# Designing a nanobody against the sulfur transfer protein ThiS

Target, ThiS from Spiribacter: MTQRIELFGVLREAVGASEVSLDLEPPVTVDEVLEHLQATYPGVMPHLPRVACAVGDEMRSRQSVLAQDETLVLLPPVSGG

Starting nanobody, numbered sequentially along the chain: EVQLVESGGGLVQPGGSLRLSCAASGFTFSDHWMSWVRQAPGKGLEWIGTILDSGRTFYNPSLKSLVTISRDNSKNTLYLQMNSLRAEDTATYYCAASLGEGIPPYGYGGFYWGQGTTVTVSS

Co-folded model of the target and the binder:
């Protein structure tokens, strides 16, 4: 089973894709997904402290537990100019 | 030049509804992520939500039941529909256009900002 992640902006650039699947089996917390993501794609590490996390149209805390059918959306801060 | 002009604020009774508008010019509106942010008197900025160029929306969960964000790309206009308003929703409401893909909650640089429209919720 895999955990889907949708990526935008600098995260998409650092990973090279707008969506990835990690070898994690839900239920997992958002924090666990982020740890696995940076282990797989180290280029995201500088950005992760400022990333907002969402499922559907709602922001989720990093302690939130993700269900099997949920895609984690990572929304980065905007870099200046 | 980029301009964002909010309108539709005013006095409203508790339980009331209000629709705010943000008229945009000076950039390709349909290509930009757009956000609403508010600031209550004496408080910091509170992000309300963001609508992507695709029309997809993301909301502050504490405000999601209160608000709906929409955009009309043919009119270069962003909207905020607010319902069941409470005294604590009294604030200046700002429209923001992102320079890139991103949202305000973790930074407010990299955006164009309007001057704000004031909403007062009082009986």

All structures and outcomes here come from comparing computer predictions, and none is measured.

## Trial 1

Problem: How does the starting binder respond to W33Y in CDR1 and S98M in CDR3?

Solution: The pair is predicted to be damaging. Binder Trp33 rests on target Phe8 and Leu75, whereas the smaller tyrosine meets target Val78 in a shifted pose. Binder Glu101 also loses its bonds to target Gly9 and Arg12. Position 98 stays peripheral, so the lost tryptophan packing is the likelier cause.

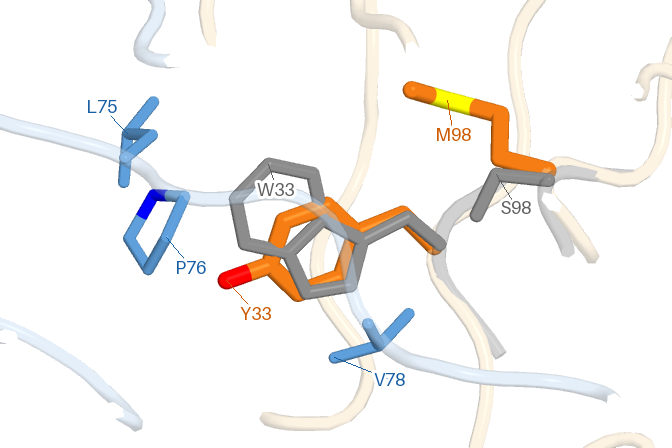
W33Y and S98M near target Leu75, Pro76 and Val78, with the old binder laid onto the new pose, old side chains gray, new ones orange and target residues blue. Throughout, dashed lines are the polar contacts of just the one model drawn; some don't hold up in repeat predictions, and the text doesn't count them.

## Trial 2

Problem: What follows from L99E and G109D, both in CDR3?

Solution: The calculation favors them, and both enter the working design. Each position only grazes target Val78, before and after, so the contacts do not explain the gain.

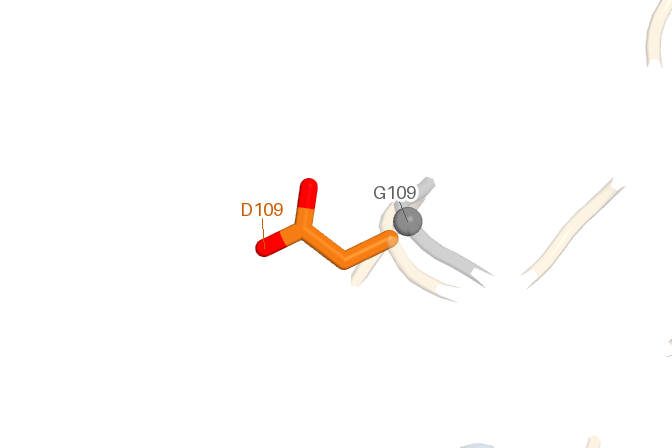
G109D, with no target residue near enough to be drawn.

## Trial 3

Problem: How do the CDR3 substitutions E101V and F111K fare?

Solution: They are predicted to destabilize the complex and are dropped. Binder Glu101 forms a salt bridge with target Arg12 and a hydrogen bond to the Gly9 backbone. Valine's side chain can do neither and lies instead against target Ala52, Met59 and Leu75. Binder Lys111 gives up the phenylalanine's packing on target Val78, and binder Ile103 loses its hold on target Leu75 and Pro76. Either substitution could be responsible.

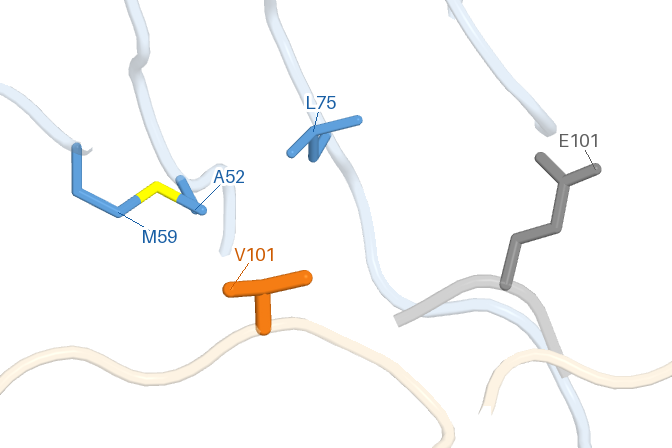
E101V with target Ala52, Met59 and Leu75, the old binder overlaid on the new pose.

## Trial 4

Problem: What happens with Y59D in CDR2 and E101Y in CDR3?

Solution: This variant is predicted to bind far worse. Binder Tyr59 lies against target Asp57, and their backbones share a hydrogen bond. Aspartate loses both contacts, perhaps repelled by target Asp57 and Glu58, and the salt bridge from binder Lys64 to Glu58 also goes. Binder Tyr101 still touches target Gly9 but lacks the glutamate's polar bonds.

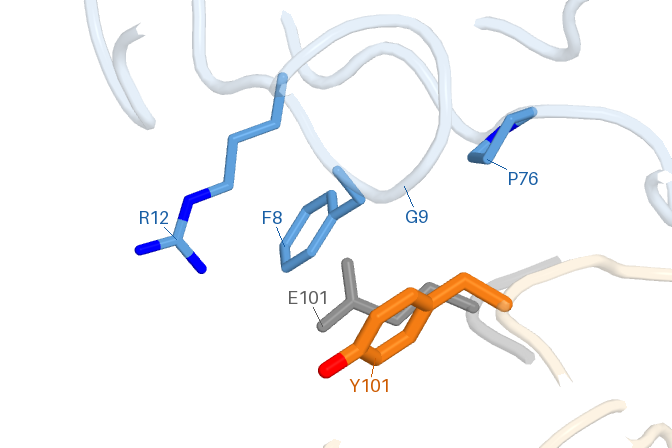
E101Y beside target Phe8, Gly9, Arg12 and Pro76.

## Trial 5

Problem: What is the effect of G102K and Y106F in CDR3?

Solution: The pair is disfavored by the calculation. Binder Lys102 leans on target Val78, which glycine only skims. Binder Phe106 keeps the tyrosine's contacts with target Val51 and Ala52 but loses Arg50. The cost may lie there or in giving up glycine's backbone freedom.

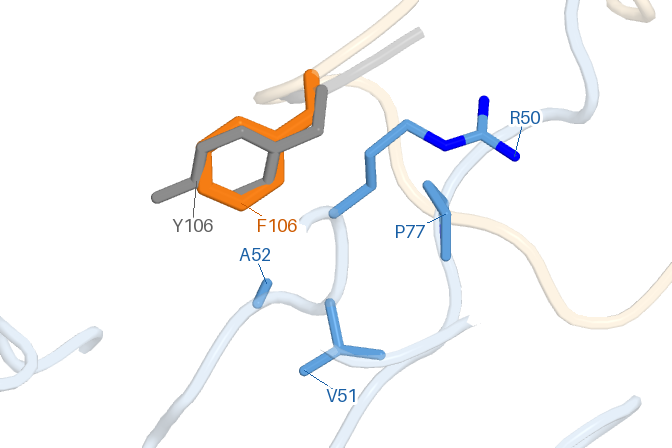
Y106F with target Arg50, Val51, Ala52 and Pro77.

## Trial 6

Problem: How does the working design take R56T in CDR2 and G102T in CDR3?

Solution: Together they are predicted to be highly deleterious. Threonine, short and neutral, cannot replace the salt bridge from binder Arg56 to target Glu6. Binder Thr102 gains hydrogen bonds to the target backbone at Pro76 and Val78, but its neighbor Ile103 loses its own bond to Pro76. New contacts can come at the expense of existing ones.

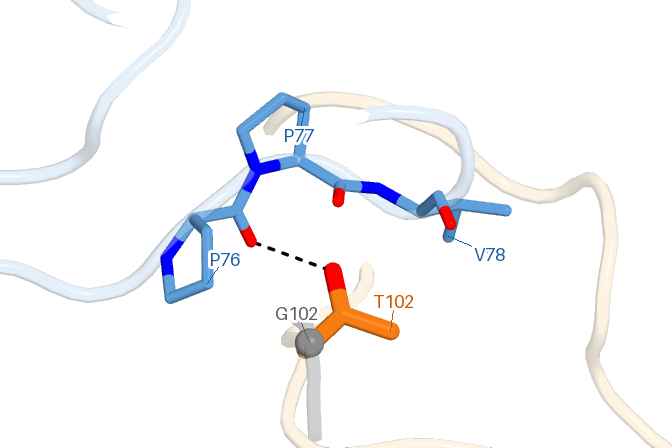
G102T alongside target Pro76, Pro77 and Val78.

## Trial 7

Problem: What does F58L in CDR2 do on its own?

Solution: It is predicted to destabilize the complex severely. The ring of binder Phe58 covers target Ala54, Asp57, Val73 and Leu75, and leucine loses Ala54 and Val73. Hydrophobicity alone seems insufficient: this largely nonpolar patch appears to need a broad, flat side chain.

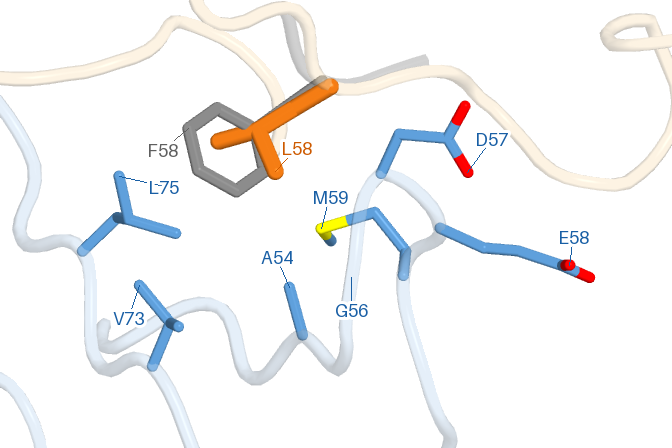
F58L among target residues including Ala54, Asp57, Val73 and Leu75.

## Trial 8

Problem: What if Y106F is paired with G102E in CDR3?

Solution: The variant is predicted to bind worse. Binder Glu102 sits against target Pro77 and Val78, while binder Phe106 retains the tyrosine's partners and adds Pro77. These contacts do not explain the decline. Since Y106F also appears in trial 5, its effect cannot be separated from that of losing the glycine.

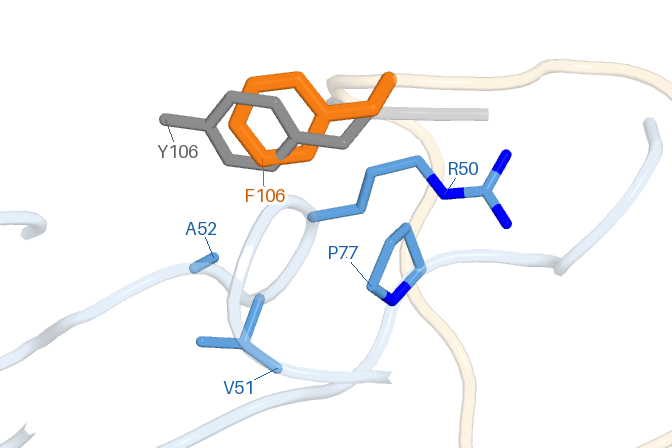
Y106F next to target Arg50, Val51, Ala52 and Pro77.

## Trial 9

Problem: How does W33Y in CDR1 fare alone?

Solution: The calculation disfavors it. Tyrosine only brushes target Phe8 and no longer packs against Leu75, and an added backbone bond between binder Tyr59 and target Met59 does not compensate. Tryptophan's larger ring system probably spans this hydrophobic surface better, which also fits trial 1.

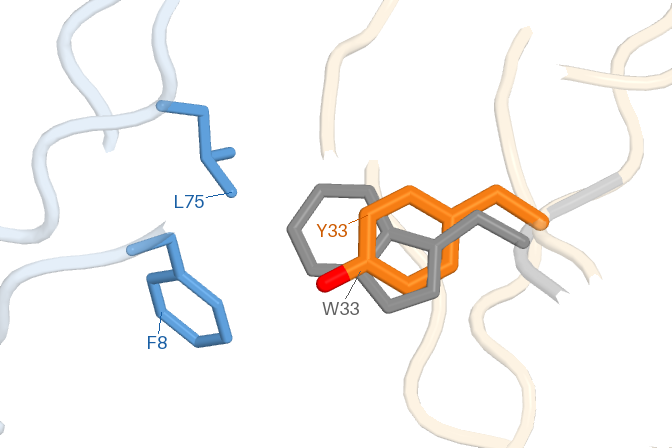
W33Y with target Phe8 and Leu75.

## Trial 10

Problem: What comes of R56Y in CDR2 and E101F in CDR3?

Solution: The combination is predicted to be very damaging. The binder can no longer be placed reliably, so its new contacts are unknown. A plausible cause is that uncharged rings cannot keep the salt bridges to target Glu6 and Arg12.

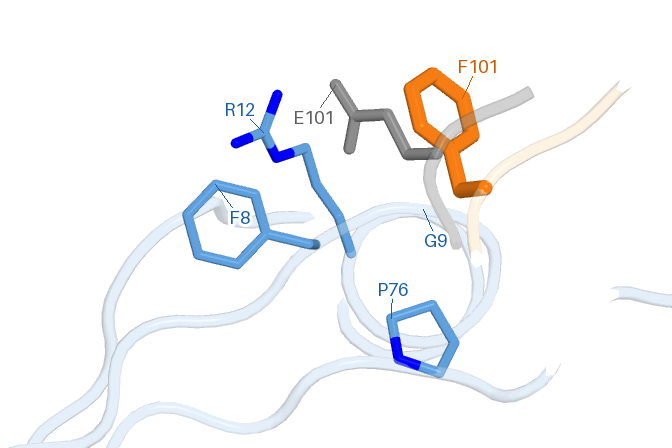
E101F shown with target Phe8, Gly9, Arg12 and Pro76.

## Trial 11

Problem: What is the effect of Y59F in CDR2?

Solution: It is predicted to be neutral, and the working design keeps tyrosine. Phenylalanine preserves both the packing and the backbone hydrogen bond with target Asp57, so the hydroxyl appears dispensable.

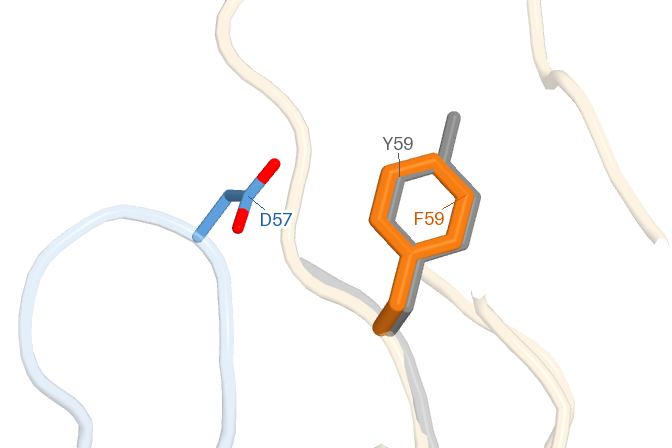
Y59F beside target Asp57.

## Trial 12

Problem: How does F58L in CDR2 combine with E101H in CDR3?

Solution: The result is strongly disfavored by the calculation. Binder Leu58 again misses target Ala54 and Val73. Binder His101 loses the bonds to target Gly9 and Arg12 and merely skirts Pro76 and Pro77. Because F58L is very costly alone, the histidine's share is uncertain.

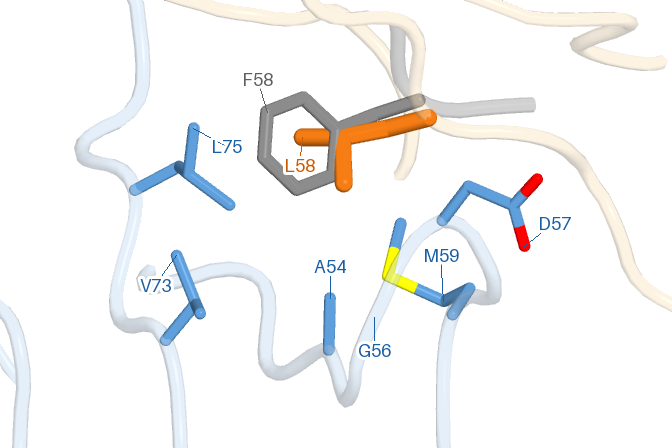
F58L with nearby target residues, including Ala54, Asp57, Val73 and Leu75.

## Trial 13

Problem: What do L52I and F58Y do in CDR2?

Solution: They are predicted to be tolerated, with no clear gain, and are not carried forward. Binder Ile52 meets target Phe8 as leucine does, and binder Tyr58 covers the same patch as phenylalanine. Set against F58L, this suggests that the aromatic ring is what matters at 58.

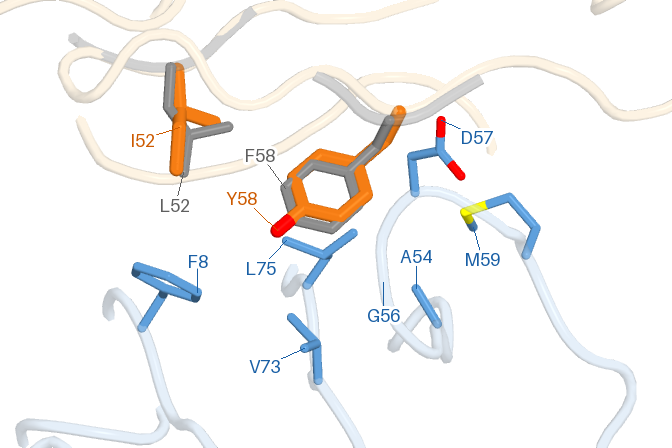
F58Y and L52I with target residues including Phe8, Ala54, Val73 and Leu75.

## Trial 14

Problem: What happens with W33I in CDR1 and F58M in CDR2?

Solution: Much worse binding is predicted, and no dependable pose emerges. Both original rings rest on target Leu75 and the surface around it. Smaller aliphatic side chains probably cover that area poorly, in line with the single substitutions at these positions.

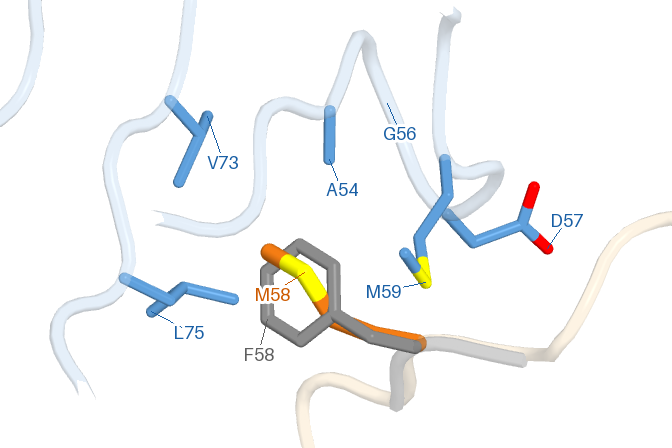
F58M near target Ala54, Asp57, Val73 and Leu75.

## Trial 15

Problem: How do R56S and Y59I, both in CDR2, affect the complex?

Solution: They are predicted to destabilize it. Binder Ser56 loses the salt bridge to target Glu6, binder Ile59 loses its packing and backbone bond with target Asp57, and binder Lys64 no longer pairs with target Glu58. Tyrosine and phenylalanine keep that backbone bond while aspartate and isoleucine do not, so a ring at 59 may help position the strand.

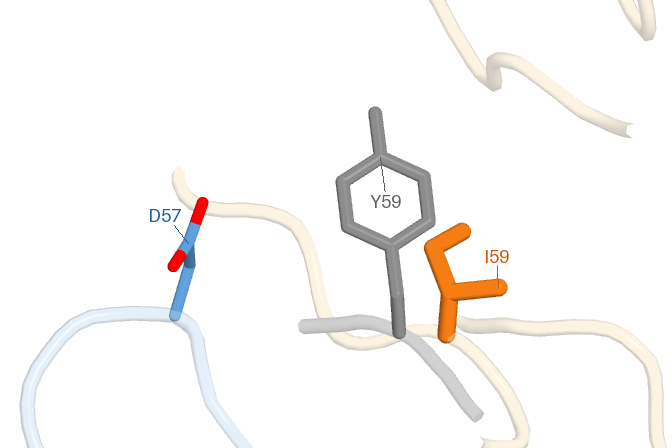
Y59I next to target Asp57.

## Trial 16

Problem: What follows from F58G in CDR2 and G102V in CDR3?

Solution: The pair is predicted to be severely deleterious. The modelled pose is too uncertain to read contacts from. Removing the ring that covers target Ala54, Val73 and Leu75 is probably enough to explain this, though valine may also constrain CDR3.

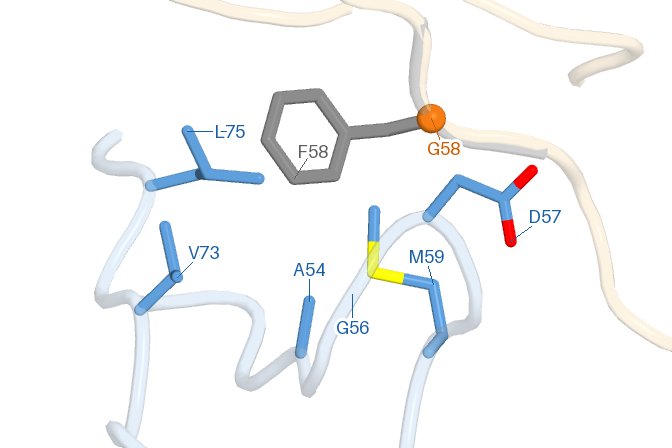
F58G near target Ala54, Asp57, Val73 and Leu75, the variant laid onto the earlier design's pose.

## Trial 17

Problem: How do the CDR3 substitutions P105L and Y106Q fare?

Solution: They are predicted to be advantageous and join the working design. Binder Pro105 has no lasting target contact, while leucine lightly touches target Ala52. Binder Gln106 trades the tyrosine's packing on target Arg50, Val51 and Ala52 for glancing contact with Pro49 and Arg50. The contacts leave the gain unexplained; removing proline may let the loop settle differently, but neither substitution is tested alone.

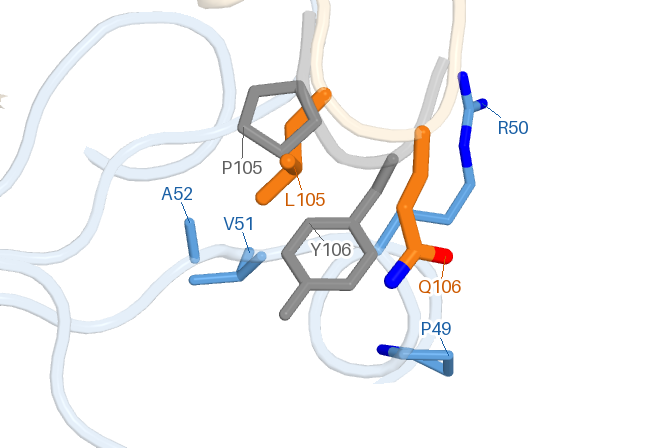
Y106Q and P105L with target Pro49, Arg50, Val51 and Ala52.

## Trial 18

Problem: What does G107D in CDR3 do?

Solution: It is predicted to stabilize the complex and is kept. Glycine hardly reaches target Arg50, whereas aspartate forms a salt bridge with it and rests on target Pro77. Target Met59 also gains packing from binder Leu105 and a backbone hydrogen bond with binder Tyr59. Pairing the arginine with an opposite charge is the likely source of the benefit.

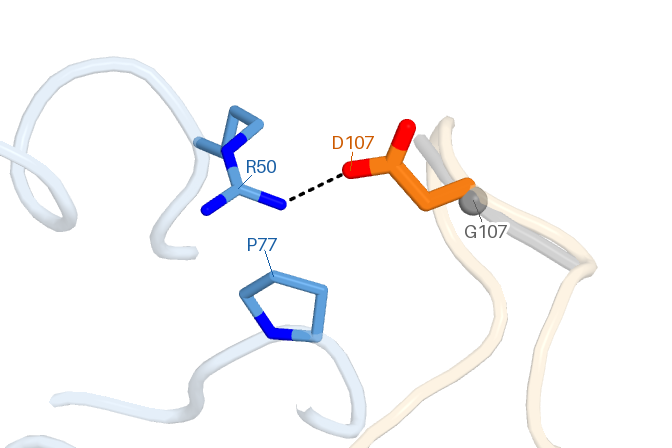
G107D with target Arg50 and Pro77.

## Trial 19

Problem: What comes of G110V and F111I in CDR3?

Solution: The calculation disfavors them, and the working design stands. Binder Phe111 lies on target Val78, but isoleucine finds no stable contact, and position 110 remains marginal. Binder Ile103 and Pro104 pick up contacts with Val78, apparently too little to offset losing the ring or the glycine's flexibility.

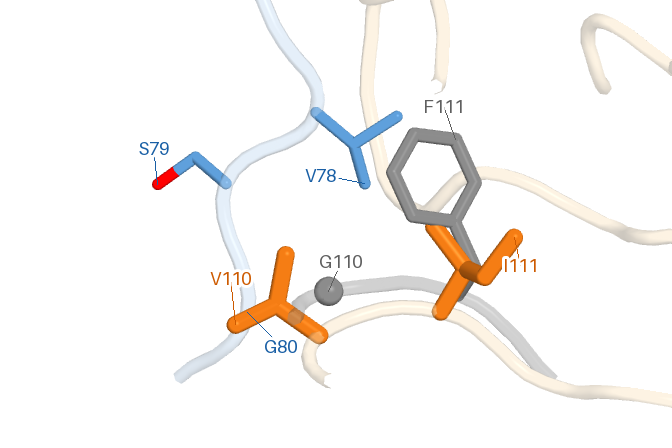
G110V and F111I near target Val78, Ser79 and Gly80, the old binder overlaid on the new pose.

## The final design

The best design is that of trial 18, carrying L99E, P105L, Y106Q, G107D and G109D. It is predicted to bind far better than the starting nanobody, with a confidently modelled interface.

Final sequence: EVQLVESGGGLVQPGGSLRLSCAASGFTFSDHWMSWVRQAPGKGLEWIGTILDSGRTFYNPSLKSLVTISRDNSKNTLYLQMNSLRAEDTATYYCAASEGEGIPLQDYDGFYWGQGTTVTVSS

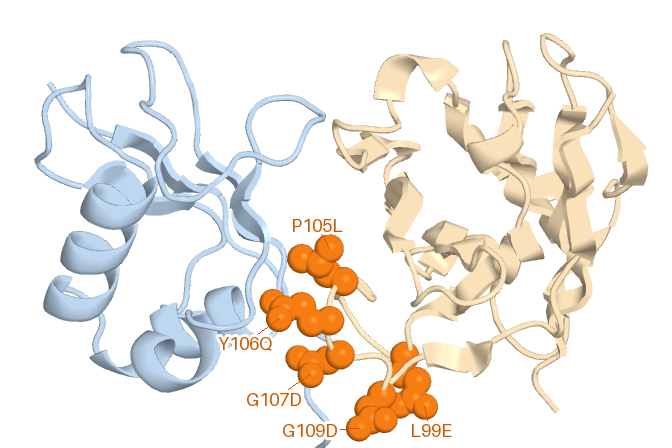
The whole final complex, with the target pale blue, the binder pale orange and side chains that differ from the start as orange spheres.

## What ThiS wants from a binder

The predictions favor large aromatic side chains over the target's hydrophobic patch of Phe8, Ala54, Val73 and Leu75: tryptophan at binder position 33 and phenylalanine or tyrosine at 58. Leucine or isoleucine suits binder position 52, and tyrosine or phenylalanine at 59 preserves the backbone pairing with target Asp57. Binder Trp47, Pro61 and Leu105 gather around target Met59, while binder Ile103 holds target Leu75 and Pro76.

Around this core, the predictions favor complementary charges: binder Arg56 for target Glu6, binder Lys64 for target Asp57 and Glu58, binder Glu101 for target Arg12, and binder Asp107 for target Arg50. Of these, only Asp107 is tested alone. The binder's Glu99 with Asp109, and Leu105 with Gln106, are favored as pairs, for less clear reasons.

The calculations argue most directly against shrinking the binder's side chains at 33 and 58. They also disfavor variants that remove the charge at 56 or 101, the ring at 59 or 111, or the glycine at 102, though that evidence comes entirely from paired substitutions.